# Nanobody replacements at the HypA interface

The target is hydrogenase maturation factor HypA from unclassified Lachnospiraceae.

Target sequence: MARQDKKGNSMHEMSYMVRMVNLAQKTVEKELAKEPALSFRVQKIVVQVGEMTGVIPMYLHRYYPEAIKGTHLEGSELETEDLPAMVQCLDCGTEYHPGVENDYSCPKCKSIQGKVTQGRDVLLKEVVLEDL

Starting nanobody, numbered sequentially along the chain: DVQLQESGGGSVQAGGSLTLSCTASGLKSDLYLMGWYRQAPGKERELIATIFGGYSTEYKDSVQGRFIITRDNTGDNTKSTVTLQMNRLKPEDTAVYYCNTLDFEDMKRTWGQGTRVTVSS

The two are predicted to dock like this:
């Protein structure tokens, strides 16, 4: 597999990974603030990777062990899921998946004028805890 | 400004293979979709294959399983090369093939000049 080893690309995946870990750590801290006596560990986090981000999940998995050091996430696993692109047509309001079958345009009115509504980002979907 | 240069067109007998290449330059971001269209004589131009993010590919049913699109972003992030491997070619694949980019920031498209593929019986 040929990975483009550009400064921007490598920092792209690492930035997303650090951001997701920080959000997950904040979630855990909120749970502990509510019930400090809870005994649990983080089993995994689930991260959705937007189709339009160009993020390669293998590099997120590579960075994860380093990114979780010193956090409540140590020892946990990373799960990634694809998040498809969605566009809302600016002419008729139809929301659609841009793809080959619709020539990346609105399937109802064929307009190419659209606003991306999903798939441009990396999102923290879930932090899965395990009772100890 | 985005610029596209295509190559690899030519003539081949049915059952043969050809590889098309497209080099894009002047890319401002990494949010470009790259793809291949084709236009047979007397027909409308049709989108047949796309690639996004280096590995997210989609194909028209008529070429699925025969054509393979790949992308190589070597060098810097302002340049990209896309390859279309065309296998088990049929006479109905005869067309001018166009490279295209779609910029998801403003939904604007850029077209190459086209490269001719002729598949004879």
């Amino acid at each position: 597999m040929a990975r483009q080893d550009k400064k921007g690309n490598s920092m792209h995946e690492m930035s997303y990974m650090v951001r997701m870990v920080n959000l997950a750590q904040k979630t855990v801290e909120k749970e502990l603030a509510k019930e400090p006596a809870l005994s649990f560990r983080v089993q995994k986090i689930v991260v959705q990777v937007g189709e339009m981000t160009g993020v390669i999940p293998m590099y997120l998995h590579r960075y994860y062990p380093e990114a979780i050091k010193g956090t409540h996430l140590e020892g946990s696993e990373l799960e990634t899921e694809d998040l498809p692109a969605m566009v809302q047509c600016l002419d008729c309001g139809t929301e659609y998946h841009p793809g080959v079958e619709n020539d990346y345009s609105c399937p109802k009115c064929k307009s190419i004028q659209g606003k991306v509504t999903q798939g441009r980002d990396v999102l923290l979907k879930e932090v899965v805890l395990e009772d100890l | 400004d985005v610029q596209l240069q295509e190559s690899g067109g030519g003539s081949v007998q049915a059952g043969g293979s050809l590889t098309l290449s497209c080099t894009a330059s002047g890319l401002k971001s990494d949010l470009y979709l790259m793809g291949w269209y084709r236009q047979a004589p007397g027909k409308e131009r049709e989108l047949i294959a796309t690639i996004f993010g280096g590995y997210s590919t989609e194909y028209k049913d008529s070429v699925q399983g025969r054509f393979i699109i790949t992308r190589d972003n070597t060098g810097d992030n302002t340049k990209s090369t896309v390859t279309l491997q065309m296998n088990r070619l049929k006479p109905e694949d005869t067309a001018v093939y166009y490279c295209n980019t779609l910029d998801f920031e403003d939904m604007k498209r850029t077209w190459g000049q086209g490269t001719r593929v002729t598949v004879s019986s």

All structures and binding effects described here are computed predictions, not measurements.

## Contacts across the binding loops

What does Y59K do in the binder's CDR2 loop?

Result: Predicted binding is about the same, so the starting design stays. Tyr59 only grazes target Val100, and lysine finds no steady partner. The pose shifts, separating binder Thr50 from target Val100 and binder Glu58 from target Gly99, at no evident cost.

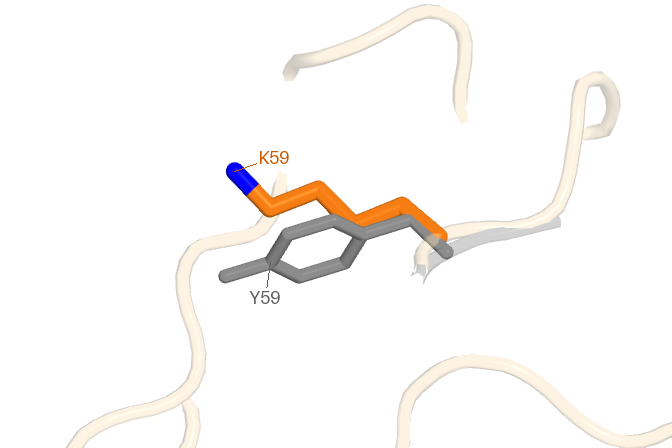
Y59K with the old binder overlaid on the new pose, old side chain gray and new orange; target residues, blue in other close-ups, are too distant to draw. Each close-up shows one of several predicted models, with close polar atoms joined by dashes; a bond that most other predictions lack is treated as absent in the text.

How does R109H in CDR3 fare?

Result: The variant is predicted to bind more weakly and is dropped. Arg109 forms a salt bridge with target Asp103 and hydrogen-bonds to its backbone. The variant cannot be placed reliably, but histidine, shorter and mostly uncharged, probably cannot match arginine's reach.

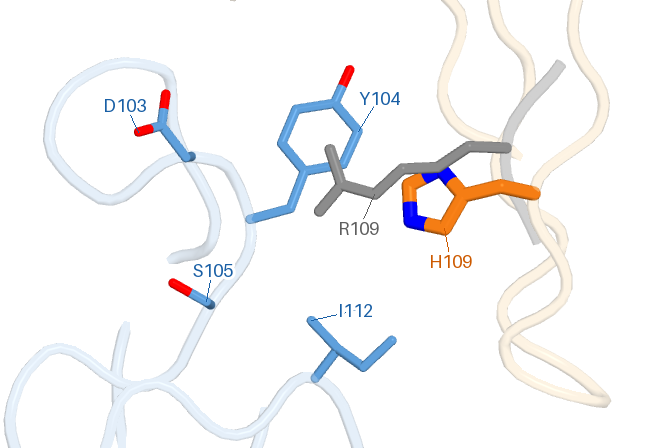
R109H beside target Asp103, Tyr104, Ser105 and Ile112.

What follows from L31I in CDR1?

Result: Predicted binding hardly changes, and leucine stays. Leu31 rests against target Met52 and Arg120, while isoleucine keeps only Met52, suggesting that this packing against Arg120 is dispensable.

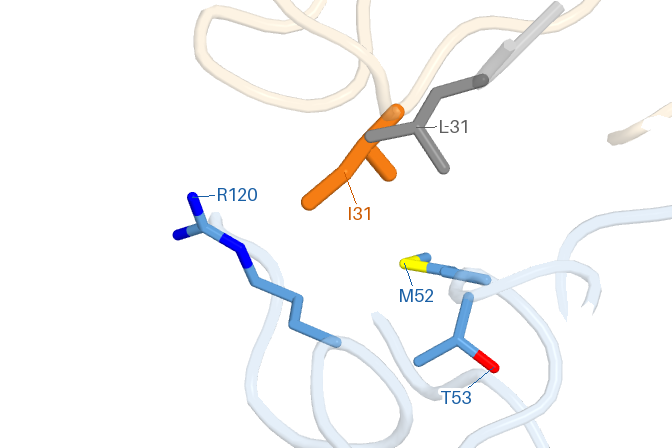
L31I with target Met52, Thr53 and Arg120.

What happens with F104H in CDR3?

Result: This variant is predicted to bind more weakly and is set aside. Binder Phe104 nestles against target Met52, Tyr104 and Val116. Histidine yields no dependable pose; its smaller, polar ring may suit this largely hydrophobic patch poorly.

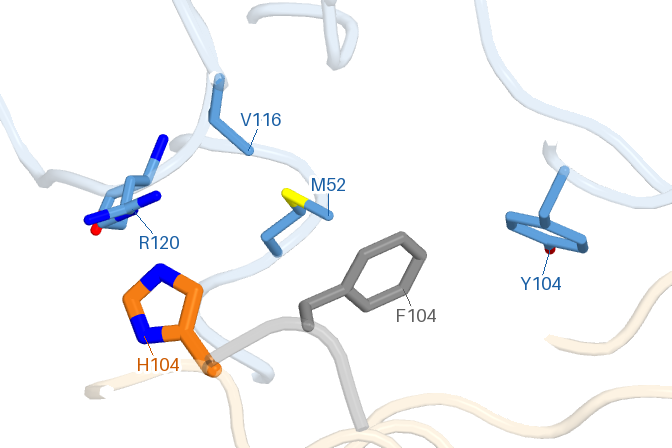
F104H among target Met52, Tyr104, Val116 and Arg120.

## CDR2 and the charged residues of CDR3

How does E58G in CDR2 affect binding?

Result: Predicted binding is similar, so glutamate stays. Glu58 lies against target Gly99 and Val100 and hydrogen-bonds to the Val100 backbone, whereas glycine only brushes Val100. The pose shifts, and binder Arg109 loses its salt bridge to target Asp103. The contacts do not explain why these losses are tolerated.

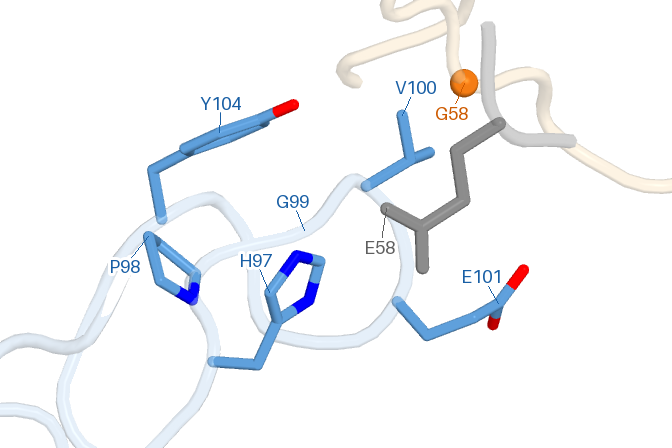
E58G near target His97 through Glu101 and Tyr104.

What does T50S do in the same loop?

Result: The nanobody is predicted to bind more weakly, so threonine is retained. Thr50 contacts target Val100 and Tyr104 and hydrogen-bonds to the latter. The serine variant's pose is uncertain. Since serine keeps the hydroxyl, threonine's methyl group may supply packing or orient that bond.

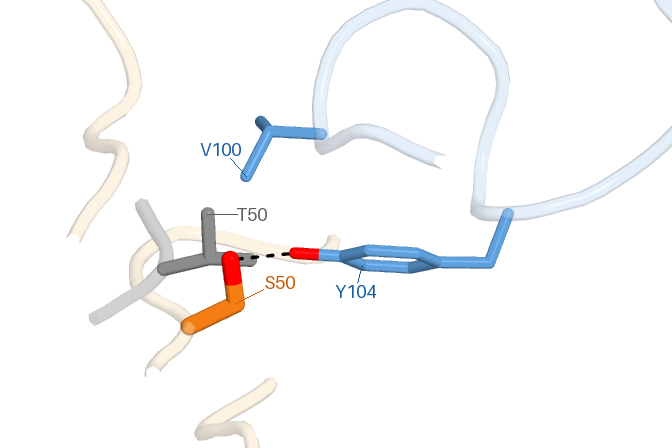
T50S beside target Val100 and Tyr104.

How does E105Q in CDR3 compare?

Result: Predicted binding stays level, and the replacement is not kept. Glu105 forms a salt bridge with target Arg120, which neutral glutamine scarcely reaches. In the shifted pose, the backbone of binder Phe104 hydrogen-bonds to that arginine, perhaps compensating.

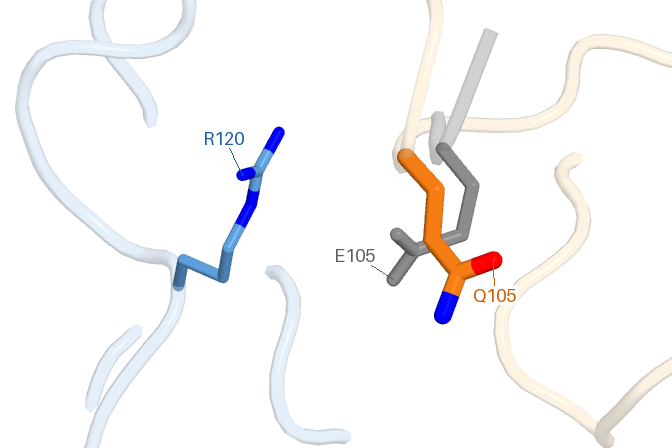
E105Q beside target Arg120.

What comes of S56K in CDR2?

Result: The variant is predicted to bind more tightly and becomes the best design so far. Both serine and lysine make only glancing contact with target Glu51, so direct contacts do not explain the gain. Longer-range attraction between opposite charges is one possibility.

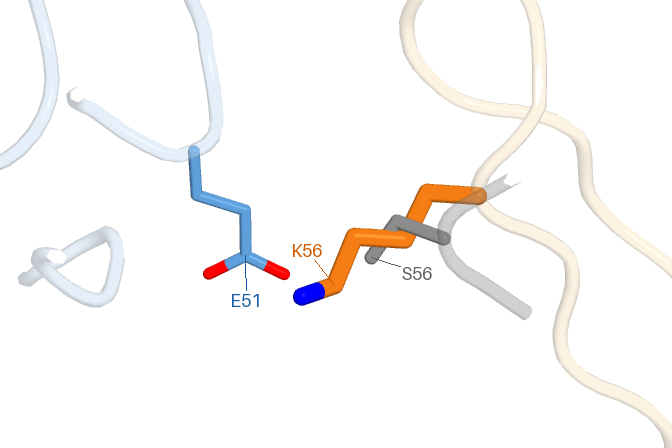
S56K near target Glu51.

With Lys56 in the binder, what does R109W do in CDR3?

Result: It is predicted to bind more weakly, and arginine stays. In the best design so far, Arg109 hydrogen-bonds to the backbone of target Asp103. Tryptophan, like histidine, leaves the pose unresolved, suggesting that a rigid ring substitutes poorly for a long, flexible, charged donor.

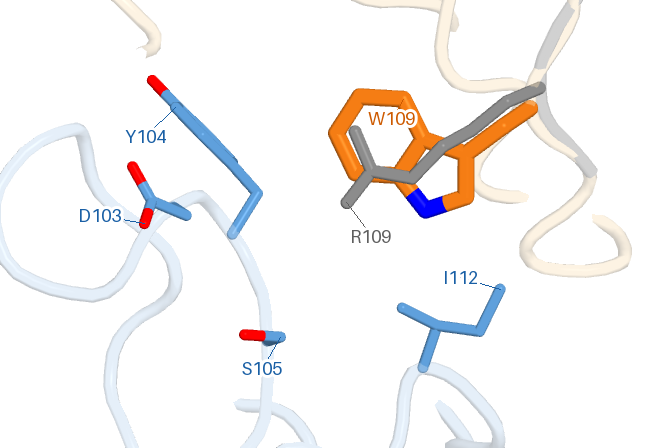
R109W with target Asp103, Tyr104, Ser105 and Ile112.

## The CDR1 and CDR2 surface

What is the effect of G54A in CDR2?

Result: Predicted binding is essentially unchanged, and glycine stays. Binder Gly54 skims target Gln4 and Gly54, while alanine skims target Arg3. Neither makes substantial contact.

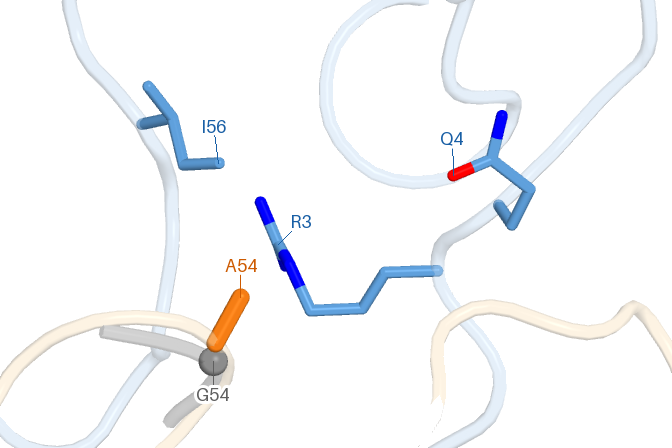
G54A near target Arg3, Gln4 and Ile56.

How does Y59F in CDR2 fare?

Result: It is predicted to bind about as tightly and is not adopted. Both rings only graze target Val100, so the tyrosine hydroxyl appears to contribute little.

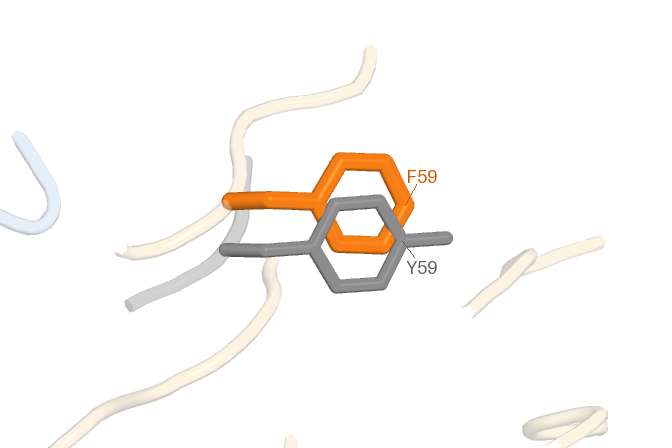
Y59F, with no target residue close enough to draw.

What happens with L31Y in CDR1?

Result: Predicted binding is comparable, so leucine remains. Leu31 now leans on target Arg120, whereas tyrosine lightly touches target Tyr16, Met52 and Arg120. As with isoleucine, close packing against that arginine seems optional.

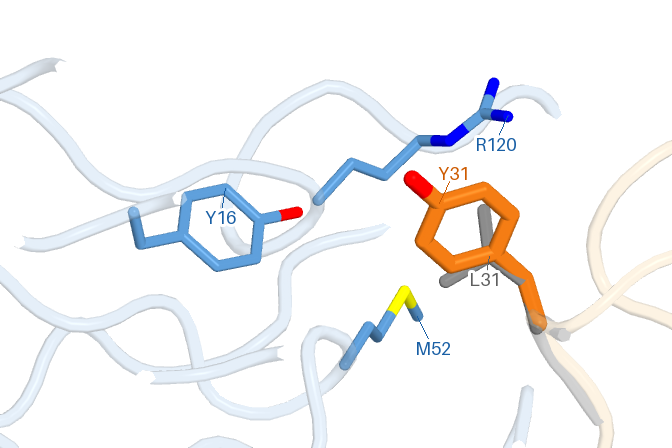
L31Y with target Tyr16, Met52 and Arg120.

What does E58L do in CDR2?

Result: The variant is predicted to bind far more weakly and is discarded. Glu58 sits against target Gly99 and Val100, hydrogen-bonding to the Val100 backbone and to target Tyr104. Leucine gives no trustworthy pose. Because glycine is tolerated in the starting design, lost bonds alone are an unlikely explanation; nonpolar bulk may crowd polar groups that glycine leaves open to water.

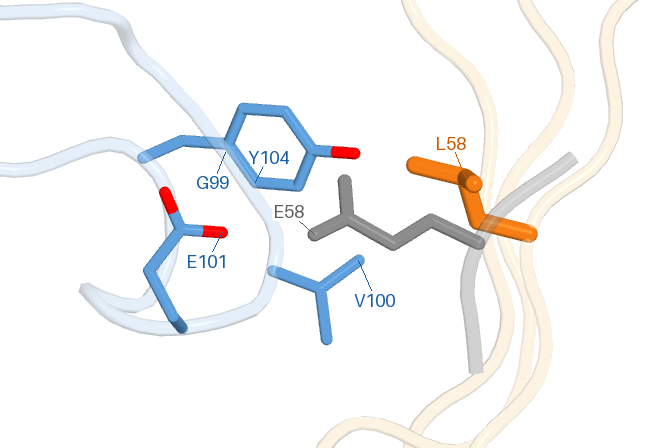
E58L beside target Gly99, Val100, Glu101 and Tyr104.

## CDR3 near target Ile112 and Gly114

How does M107N in CDR3 compare?

Result: This variant is predicted to bind more tightly, and Asn107 is carried forward with Lys56. Met107 rests on target Gly114. Asparagine hydrogen-bonds to that residue's backbone and fits against target Ile112 and Gln113, while its own backbone bonds to Gln113. A small amide plausibly suits these polar groups better.

The pose also shifts. Binder Leu102 meets target Ile112, and binder Thr50 and Lys60 lose their packing against target Val100. Binder Glu58 replaces Asp61 as a like-charged neighbour of target Glu101.

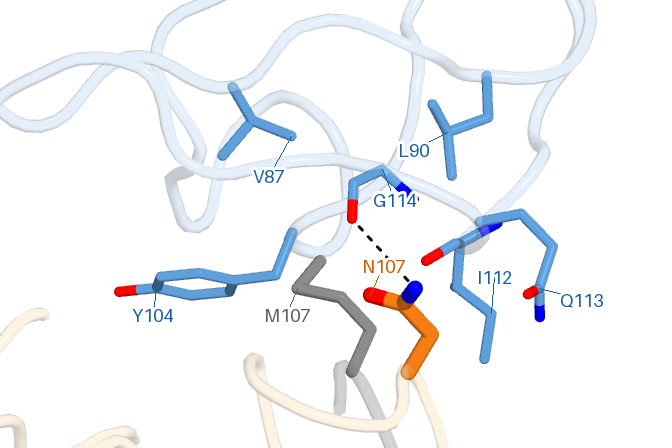
M107N with target residues including Ile112, Gln113 and Gly114.

What follows from L102F in the same loop?

Result: The nanobody is predicted to bind more tightly, making this the best design so far. Leu102 contacts target Ile112; phenylalanine reaches both Ile112 and target Tyr104, probably filling the space more fully.

Binder Leu33, Leu47 and Thr50 gain packing against target Pro98, Asp103 and Val100, respectively. Binder Glu58 moves clear of target Glu101 but loses its hydrogen bond to target Tyr104, and binder Lys56 loses a salt bridge to target Glu51.

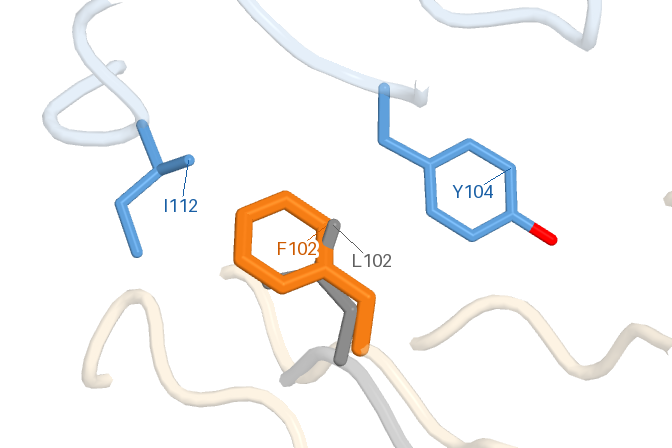
L102F beside target Tyr104 and Ile112.

## Around target Met52 and Val100

What is the effect of G53S in CDR2?

Result: It is predicted to bind more weakly, so glycine stays. Gly53 shares a backbone-to-backbone hydrogen bond with target Glu51; serine bonds to the backbone of target Met52 instead. Binder Phe52 and Lys56 gain packing against target Met52 and Glu51, respectively, while binder Leu33 leaves target Pro98. Glycine may allow a better backbone fit.

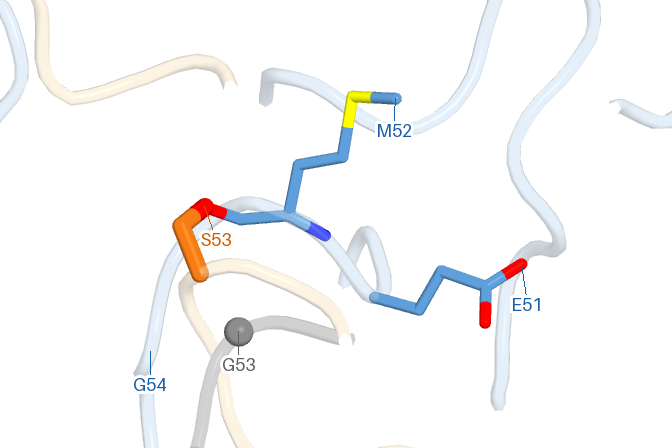
G53S with target Glu51, Met52 and Gly54.

How does D30L in CDR1 fare?

Result: The variant is predicted to bind more weakly and is not kept. Both residues merely brush target Met52, and binder Lys56 gains packing against target Glu51. These contacts do not account for the decline.

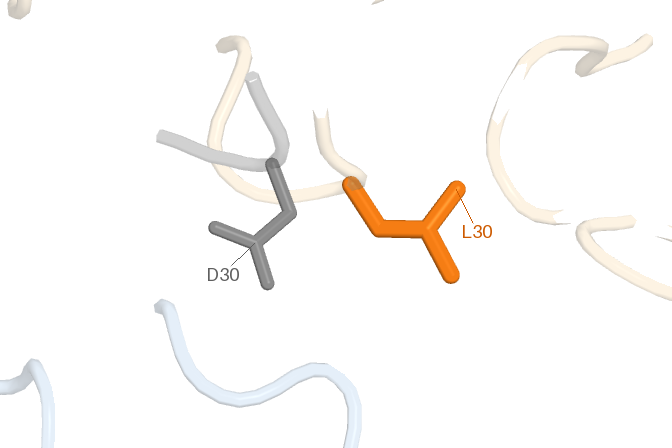
D30L, with no target residue near enough to show.

What comes of Y59M in CDR2?

Result: With methionine, the nanobody is predicted to bind more weakly, so tyrosine stays. Either side chain only grazes target Val100. Around target Glu51, however, binder Gly53 loses its backbone bond, binder Glu58 brings a like charge close, and binder Lys56 gains packing. Since lysine and phenylalanine are tolerated at position 59 in earlier designs, the cost may be indirect.

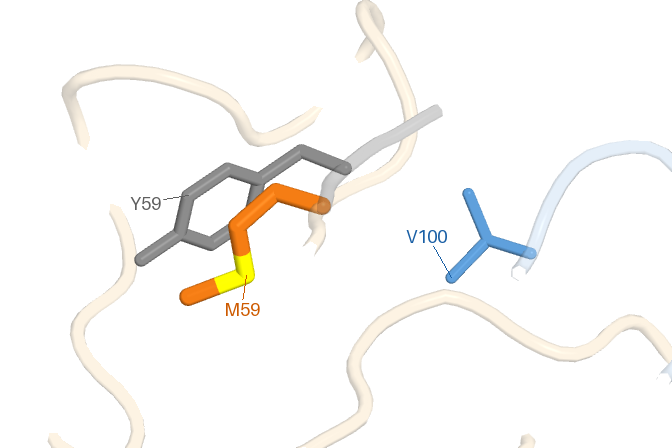
Y59M near target Val100.

## The whole interface

The best design overall combines S56K, M107N and L102F. It is predicted to bind far more tightly than the start, with moderate confidence in its modelled interface.

Final sequence: DVQLQESGGGSVQAGGSLTLSCTASGLKSDLYLMGWYRQAPGKERELIATIFGGYKTEYKDSVQGRFIITRDNTGDNTKSTVTLQMNRLKPEDTAVYYCNTFDFEDNKRTWGQGTRVTVSS

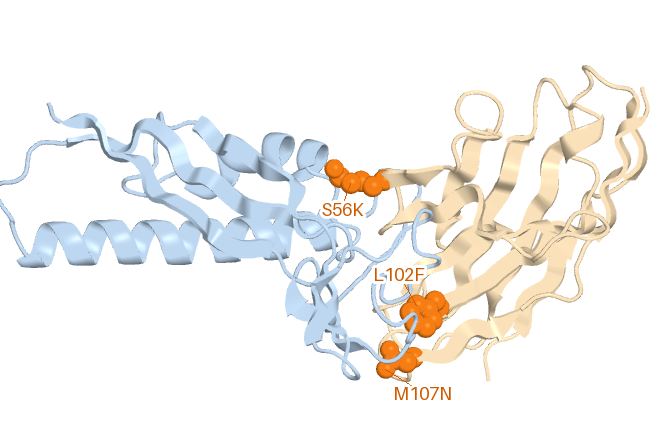
The final complex, with the target pale blue, the binder pale orange and the side chains from S56K, L102F and M107N as orange spheres.

The predictions favor aromatic packing from CDR3: binder Phe102 against target Tyr104 and Ile112, and binder Phe104 against target Met52, Val87, Pro98 and Val116. Binder Thr50 adds packing and a hydrogen bond at target Tyr104. Binder Leu33 and Leu47 also contact that tyrosine, and binder Tyr37 bonds to target Asp103, though no variant tests these positions.

Around this packing, they favor partners for the target's backbone: binder Gly53 for target Glu51, a small amide at 107 for target Gly114, and arginine at 109 for target Asp103. Lysine is preferred to serine at binder position 56, and pairs with target Asp82 in the final model.

Binder positions 31, 54 and 105 tolerate the replacements tried, without predicted gain. The predictions argue against rings at binder position 109, histidine at 104, serine at 50 or 53, leucine at 30, methionine at 59 and, above all, leucine in place of Glu58.